Scientist: The target is the beta subunit of bacterial DNA polymerase III, possibly just one domain of it. We start from a 68-residue minibinder.

Target sequence: MGLIIESTENKKILITGTDIELQTLYGRVEFAARANGKTLEIALSTFASLEAFEAKASVITTSVPMGNLNVELEAGQAQDLDNSLMYMKAALEQEGYSVIIEE

Starting binder: QSPIDELKYFPSPRIAFAFLFYHLYGPEELTREKFEEIKRILEERGFDTSGLTFEEMADLHYIPRKDQ

Computed backbone of the complex, before any changes:
């Protein structure tokens, strides 16, 4: 499971150091829990496509920021892949990208 | 596949550390010796580990993905 991150009219995806635009990226999340039981750290990794990830390609550096998102969970929220994808999707949409969670 | 080889997928030194600790030592407690060893491995792979502290990494627990 991952994210399809799409450029929009207001937010382009550019390969770092170039003028090359991409229409989409494939995003993968990894996550870790702090011992306080409330804070979830979520890291985004981006790849040119799902096929690139499956072919063991390295991450691609673009204008879509990769890095940690720290989330304070509400009572009853699970520290799992589904919620991690949901929170990262929301964060990227706040940056102006269109994001779809993909099976 | 070696967990060290999978580091190329991680942009974050904090979660890369937690990932390595989970796979190399599993349920063991983080010690200062293990902390320094994992930092050296990450540095060899190009990560900036200067912001990592023992106390924070002892309290950060990697969660394996259920779809793996």
């Amino acid at each position: 499971m991952g994210l399809i991150i799409e450029s929009t009219e207001n937010k382009k995806i550019l390969i770092t150091g170039t003028d090359i635009e991409l229409q989409t990226l494939y995003g993968r999340v990894e996550f870790a829990a702090r011992a306080n039981g409330k804070t979830l750290e979520i890291a985004l990794s981006t790849f040119a496509s799902l096929e690139a990830f499956e072919a063991k390609a390295s991450v691609i550096t673009t204008s879509v920021p990769m890095g940690n998102l720290n989330v304070e969970l509400e009572a009853g929220q699970a520290q799992d892949l589904d919620n991690s994808l949901m929170y990262m999707k929301a964060a990227l949409e706040q940056e102006g990208y269109s994001v779809i969670i993909e099976e | 596949q070696s967990p060290i080889d999978e580091l190329k997928y991680f942009p974050s030194p904090r979660i890369a550390f937690a990932f390595l600790f989970y796979h190399l030592y599993g349920p063991e407690e983080l010690t200062r010796e293990k902390f320094e060893e994992i930092k050296r491995i990450l540095e060899e792979r190009g990560f900036d580990t200067s912001g990592l502290t023992f106390e924070e990494m002892a309290d950060l627990h990697y969660i394996p993905r259920k779809d793996q």

Where does the binder sit?

Colleague: Mainly across the target's strands at Arg28 to Arg34 and Leu40 to Phe47, and on nearby loops. All structures and binding effects here are computed by a model, not measured. Each round mutates the parent sequence, meaning the best design so far.

Scientist: The first round is Arg65Lys, in a binder loop. The arginine hydrogen-bonds to the target's Met1 and Val29 backbones and lies against Glu30 and Leu81, near the like-charged Arg28. What happens?

Colleague: The mutation is predicted to weaken binding. Lysine keeps the Val29 bond, forms a salt bridge with Glu30 and touches Phe31, but loses Met1 and Leu81. The binder's Asp67 loses them too, so the tail may be less well anchored.

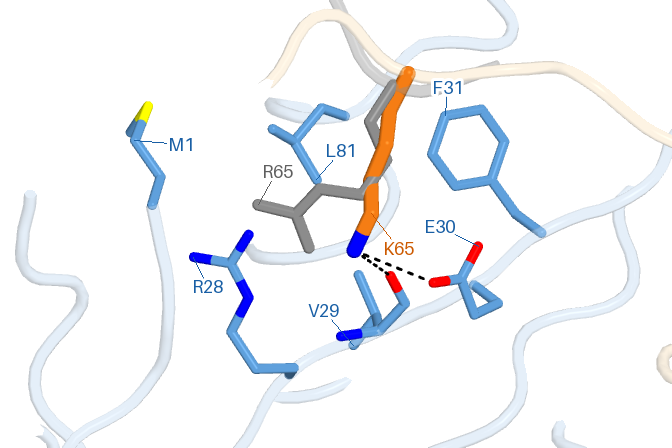
Arg65Lys near the target's Met1, Val29, Glu30 and Leu81, with the old side chain gray, the new one orange and target residues blue. Dashes in these pictures mark polar contacts in a single prediction; the text goes by what most predictions agree on, which may be fewer bonds.

Scientist: What about Asp59Glu? This binder helix residue rests against the target's Ala35, and their backbones hydrogen-bond.

Colleague: The modelled interaction hardly changes. Glutamate keeps both the charge and the contacts, and its extra length seems to add nothing.

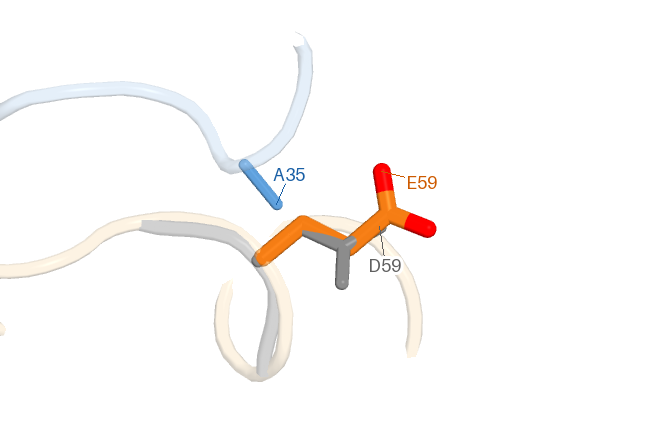
Asp59Glu beside the target's Ala35.

Scientist: Ile63Val is in a binder loop. The isoleucine pairs its backbone with the target's Phe31 and covers Phe31, Ala32 and Ala33.

Colleague: The modelled interaction gets weaker. Valine keeps the backbone bond but no longer reaches Ala33, probably leaving this nonpolar patch less filled. The parent sequence stays.

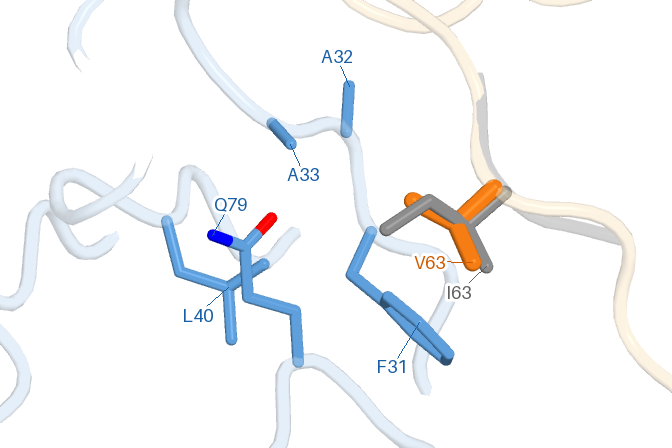
Ile63Val by the target's Phe31, Ala32 and Ala33.

Scientist: And Pro11Val, where the binder's loop proline sits against the target's Ser45 and Met66?

Colleague: That is predicted to strengthen binding, so it enters the parent sequence. Valine touches the target's Val59 and Met66, both nonpolar. Removing proline's ring may also let the loop settle better.

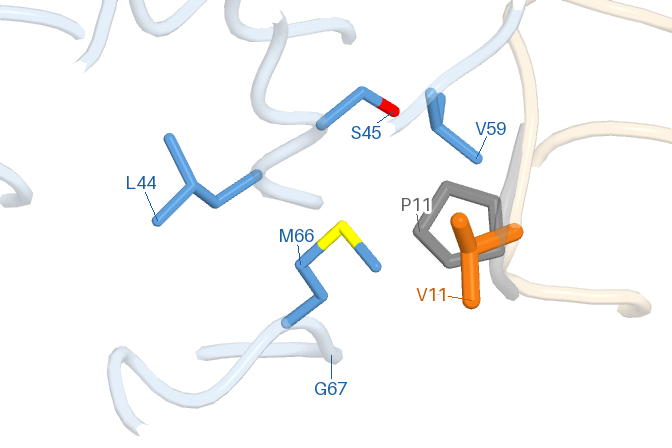
Pro11Val among the target's Ser45, Val59 and Met66.

Scientist: Back to the binder's Asp59, which contacts the target's Ala35. How does Asp59Trp fare?

Colleague: Predicted binding weakens sharply. Tryptophan keeps the backbone bond and leans on the target's Arg34, so the contacts don't explain a drop that large. Losing a negative charge near that arginine might contribute.

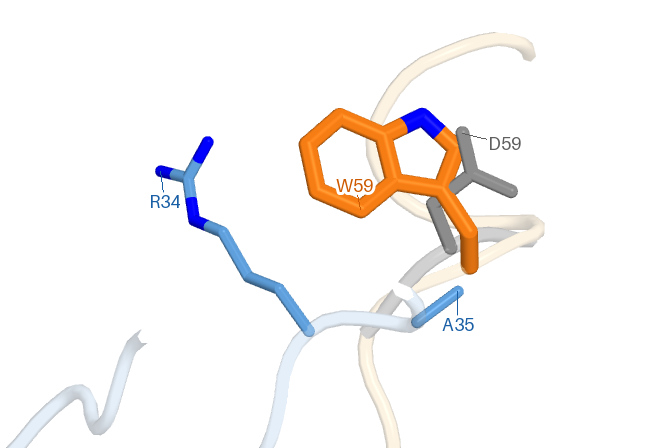
Asp59Trp next to the target's Arg34 and Ala35.

Scientist: Phe10His changes a binder loop residue lying against the target's Glu30.

Colleague: Predicted binding stays about level. Histidine lies against Glu30 too, so a more polar ring appears acceptable. Phenylalanine is retained.

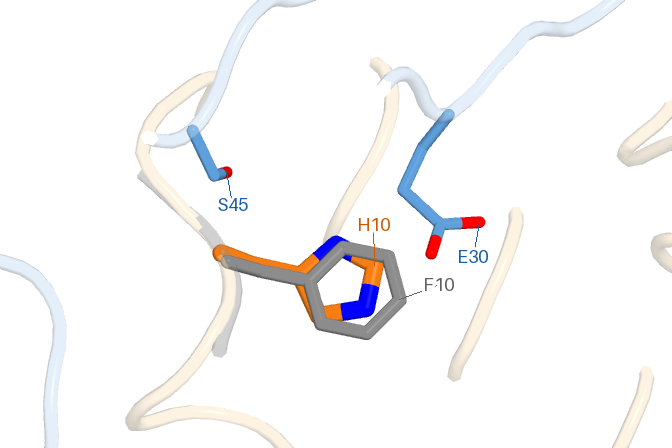
Phe10His near the target's Glu30 and Ser45.

Scientist: Tyr62, on the binder's strand, hydrogen-bonds to that same Glu30. What does Tyr62Asn do?

Colleague: The modelled interaction gets much weaker, and the binder has no reliable placement, so new contacts can't be described. Asparagine is probably too short to stand in for tyrosine, whose ring may also support the strand.

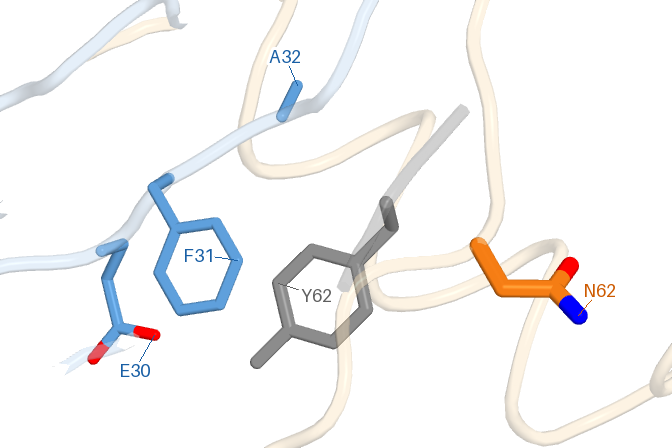
Tyr62Asn with the target's Glu30, Phe31 and Ala32.

Scientist: How about Lys66Tyr, at a binder loop position with no lasting target contact?

Colleague: It makes no real difference to predicted binding. Tyrosine finds no stable partner either, so the position probably contributes little.

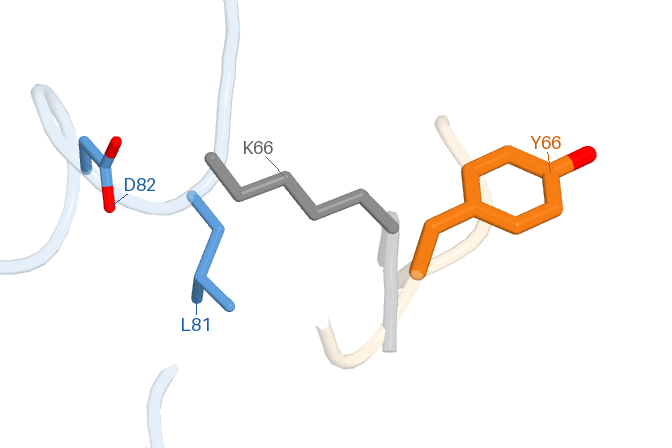
Lys66Tyr with the target's Leu81 and Asp82.

Scientist: This round combines Ser12His, Leu60Lys and Lys66Asn. The binder's loop Ser12 hydrogen-bonds to the target's Asn68, and its strand Leu60 nestles against Ala32, Arg34 and Glu41. Lys66 makes no consistent contact.

Colleague: Together they are predicted to weaken binding greatly, leaving the binder's position uncertain. Histidine could crowd the serine's space, or lysine could be repelled by the target's Arg34, but the effects can't be separated.

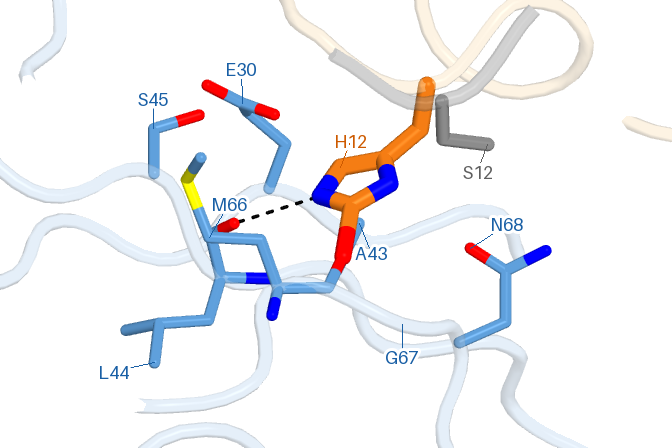
Ser12His near the target's Ala43, Ser45 and Asn68.

Scientist: Ile15Met is in the binder's second helix, where isoleucine touches the target's Glu30, Glu41 and Ala43.

Colleague: The modelled interaction gets stronger, and this becomes the parent sequence. Methionine keeps those contacts and reaches the target's Phe31 and Ala32, so its longer, flexible chain probably fits the strand surface better. The binder's Lys8 also gains a backbone bond with the target's Val59.

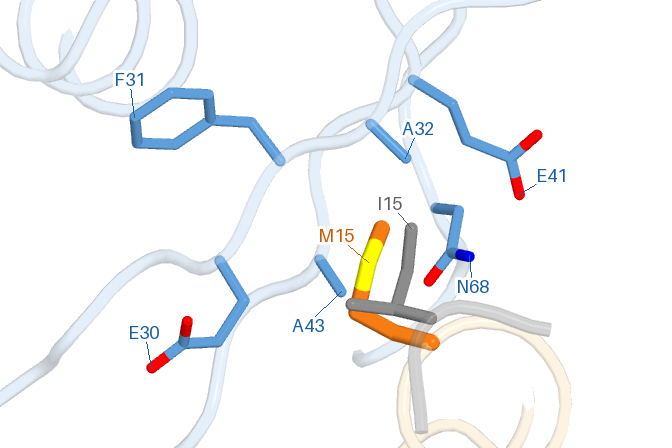
Ile15Met over the target's Glu30, Phe31, Ala32, Glu41 and Ala43.

Scientist: Now Val11Asn, Pro27Glu and His61Arg together. The binder's Val11 touches the target's Ser45, Val59 and Met66. Its loop Pro27 has no regular partner, and its strand His61 pairs backbones with the target's Ala33.

Colleague: The set is predicted to strengthen binding, and all three are carried forward. Asn11 stays against the target's Val59 and Met66 while hydrogen-bonding to the backbones of Thr46 and Ile60. Glu27 finds no partner, and Arg61 keeps the backbone pairing. Asparagine's amide is a plausible cause, but it isn't isolated.

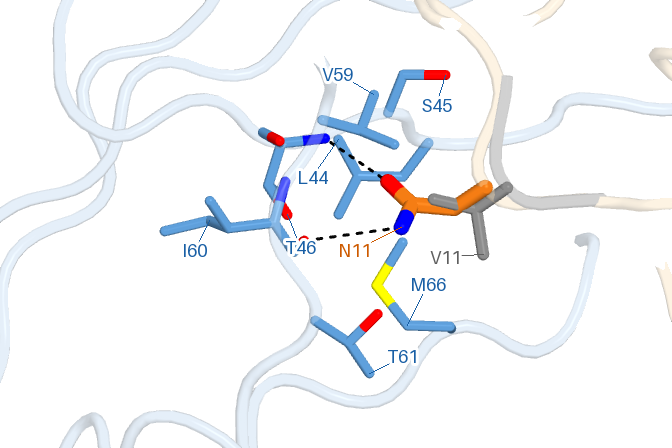
Val11Asn among the target's Thr46, Val59, Ile60 and Met66.

Scientist: What of Ile63Leu, at the binder position covering the target's Phe31, Ala32 and Ala33?

Colleague: Predicted binding is essentially unchanged, so isoleucine stays. Leucine preserves those contacts and also touches the target's Gln79. Given the valine result, reaching Ala33 seems to matter more than the exact branching.

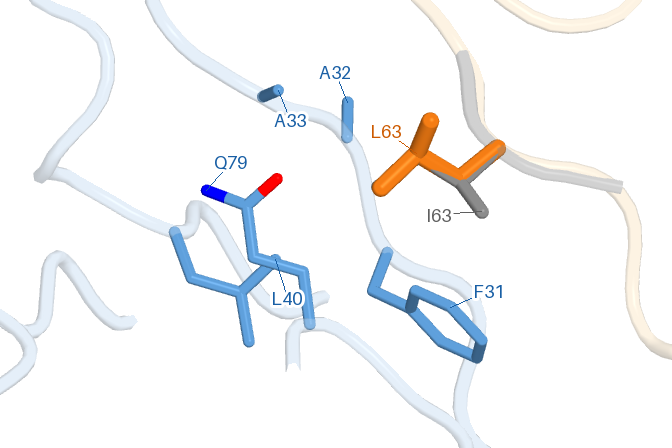
Ile63Leu by the target's Phe31, Ala33 and Gln79.

Scientist: Take Asp5Glu, Leu60Tyr and Arg65Asn. The binder's Asp5, in its first helix, has no persistent contact. Leu60 meets the target's Ala32, Arg34 and Glu41, while Arg65 bonds to the Met1 and Val29 backbones.

Colleague: This combination is predicted to weaken binding. Glu5 stays unengaged, and Tyr60 adds a hydrogen bond to the target's Glu41, but Asn65 retains only a contact with Leu81. The binder's Met15 and Ile63 also lose some packing. Either the shorter residue at 65 or the bulkier one at 60 could be responsible.

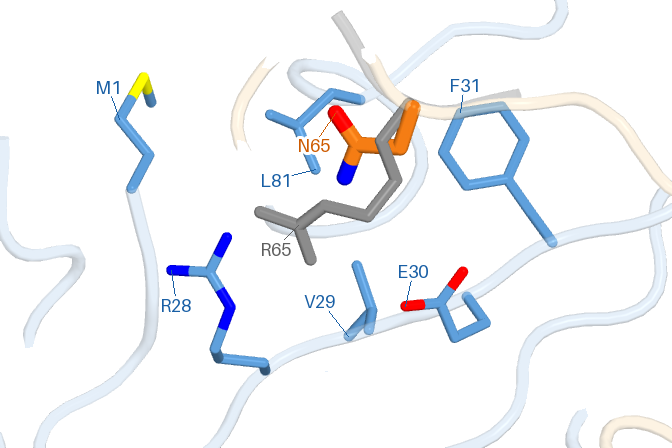
Arg65Asn near the target's Met1, Val29 and Leu81.

Scientist: And Arg14Lys, Arg61Ser and Arg65Lys? The binder's helical Arg14 forms a salt bridge with the target's Glu41, close to Arg34. Arg61 pairs with the Ala33 backbone, and Arg65 holds Met1 and Val29.

Colleague: The modelled interaction is about as strong as before, and the parent sequence stands. Lys14 keeps the salt bridge and Ser61 the backbone bond. Lys65 again loses the target's Met1 and pairs with Glu30. The binder's Glu56 and Asp59 gain salt bridges to the target's Arg34, which may offset the cost that Arg65Lys showed alone.

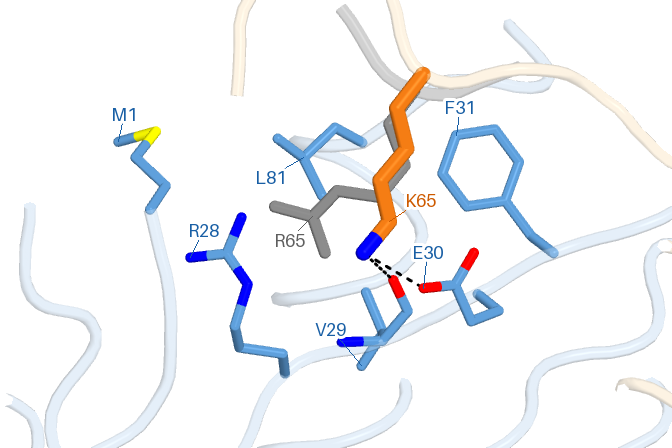
Arg65Lys near the target's Met1, Arg28, Val29 and Glu30.

Scientist: What does Arg61Lys do by itself, at the binder's backbone link to the target's Ala33?

Colleague: Predicted binding holds steady. The link survives, as it does with histidine and serine, suggesting that this position works through its main chain.

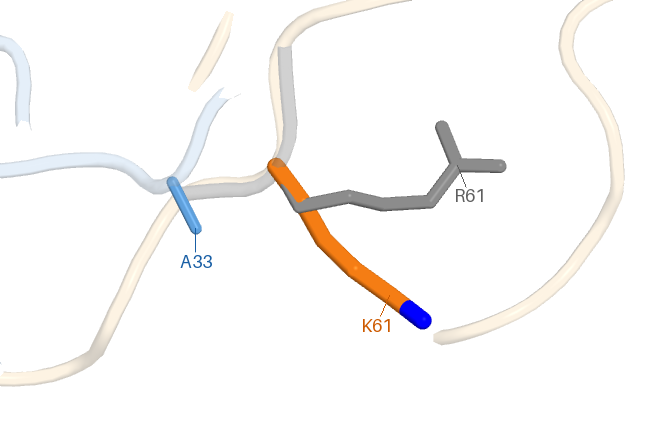
Arg61Lys beside the target's Ala33.

Scientist: Phe10Leu replaces the binder's ring lying against the target's Glu30. What follows?

Colleague: The modelled interaction neither gains nor loses appreciably. Leucine still touches Glu30, and the binder's Asn11 picks up contact with the target's Ser45. An aromatic ring appears unnecessary, though phenylalanine remains.

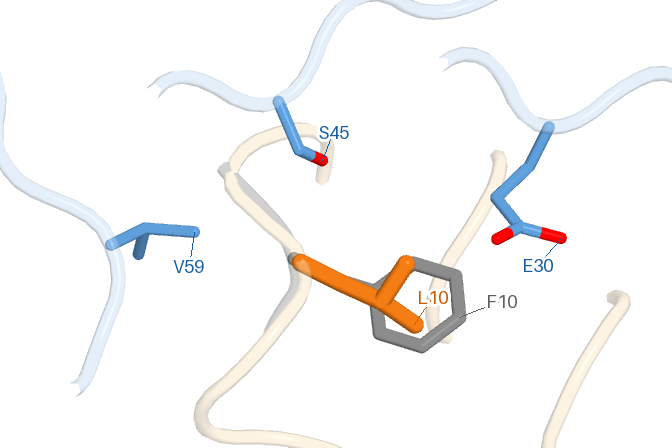
Phe10Leu near the target's Glu30, Ser45 and Val59.

Scientist: Consider Arg14Tyr, Asp59Val and Leu60Trp. The binder's Arg14 bridges to the target's Glu41, Asp59 bonds to Ala35, and Leu60 lies against Ala32, Arg34 and Glu41.

Colleague: Predicted binding gets far weaker. Tyr14 gives up the salt bridge and rests on the target's Asn68, while Val59 in the binder only grazes Ala33 to Ala35, without the backbone bond. Trp60 spreads onto the target's Ala33, Thr39 and Leu40. Its wider footprint may not repay the lost polar contacts, but no single mutation can be blamed.

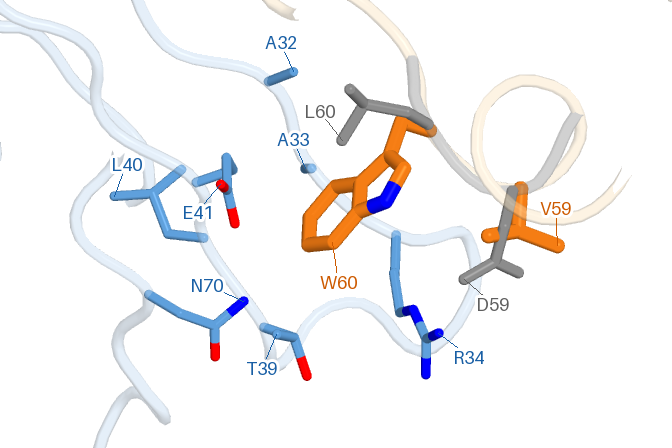
Leu60Trp and Asp59Val by the target's Ala32, Ala33, Arg34, Thr39, Leu40 and Glu41.

Scientist: Which design comes out best overall?

Colleague: The one carrying Pro11Asn, Ile15Met, Pro27Glu and His61Arg. It is predicted to bind much more strongly than the starting binder, with a confidently modelled interface.

Final binder: QSPIDELKYFNSPRMAFAFLFYHLYGEEELTREKFEEIKRILEERGFDTSGLTFEEMADLRYIPRKDQ

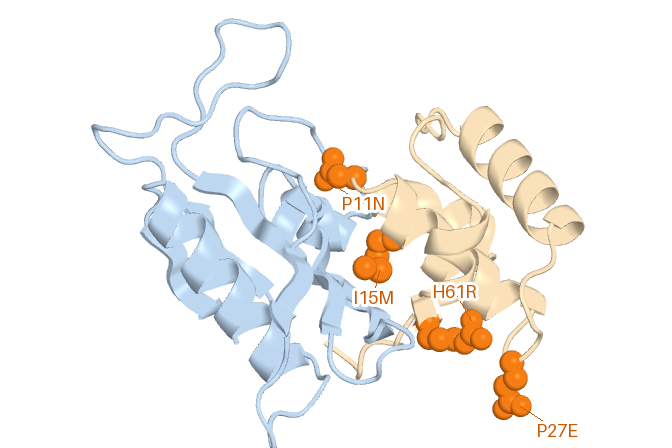
The final complex, with the target pale blue, the binder pale orange and side chains that differ from the start as orange spheres.

Scientist: So what does this target want from a binder?

Colleague: The predictions favor backbone pairing from binder positions 59, 61 and 63 to the target's Ala35, Ala33 and Phe31. Around that, they favor an acidic residue at binder position 59, isoleucine or leucine at 63, and methionine at 15 to cover the strands. Tyr62 and Arg65 supply long side chains for hydrogen bonds to the target's Glu30 and nearby backbone.

At binder position 11, valine is favored over proline, and asparagine, which bonds to the target's backbone, belongs to the best combination. Binder positions 10, 61 and 66 look tolerant. The binder's Ser12, Leu60 and positive charge at 14 seem worth keeping, though they change only in combinations. Its Lys8 and Tyr9 also contact the target but are never varied.

The predictions argue against tryptophan at binder position 59, against shortening 62, 63 or 65, and against assuming that a larger side chain with more contacts will bind better.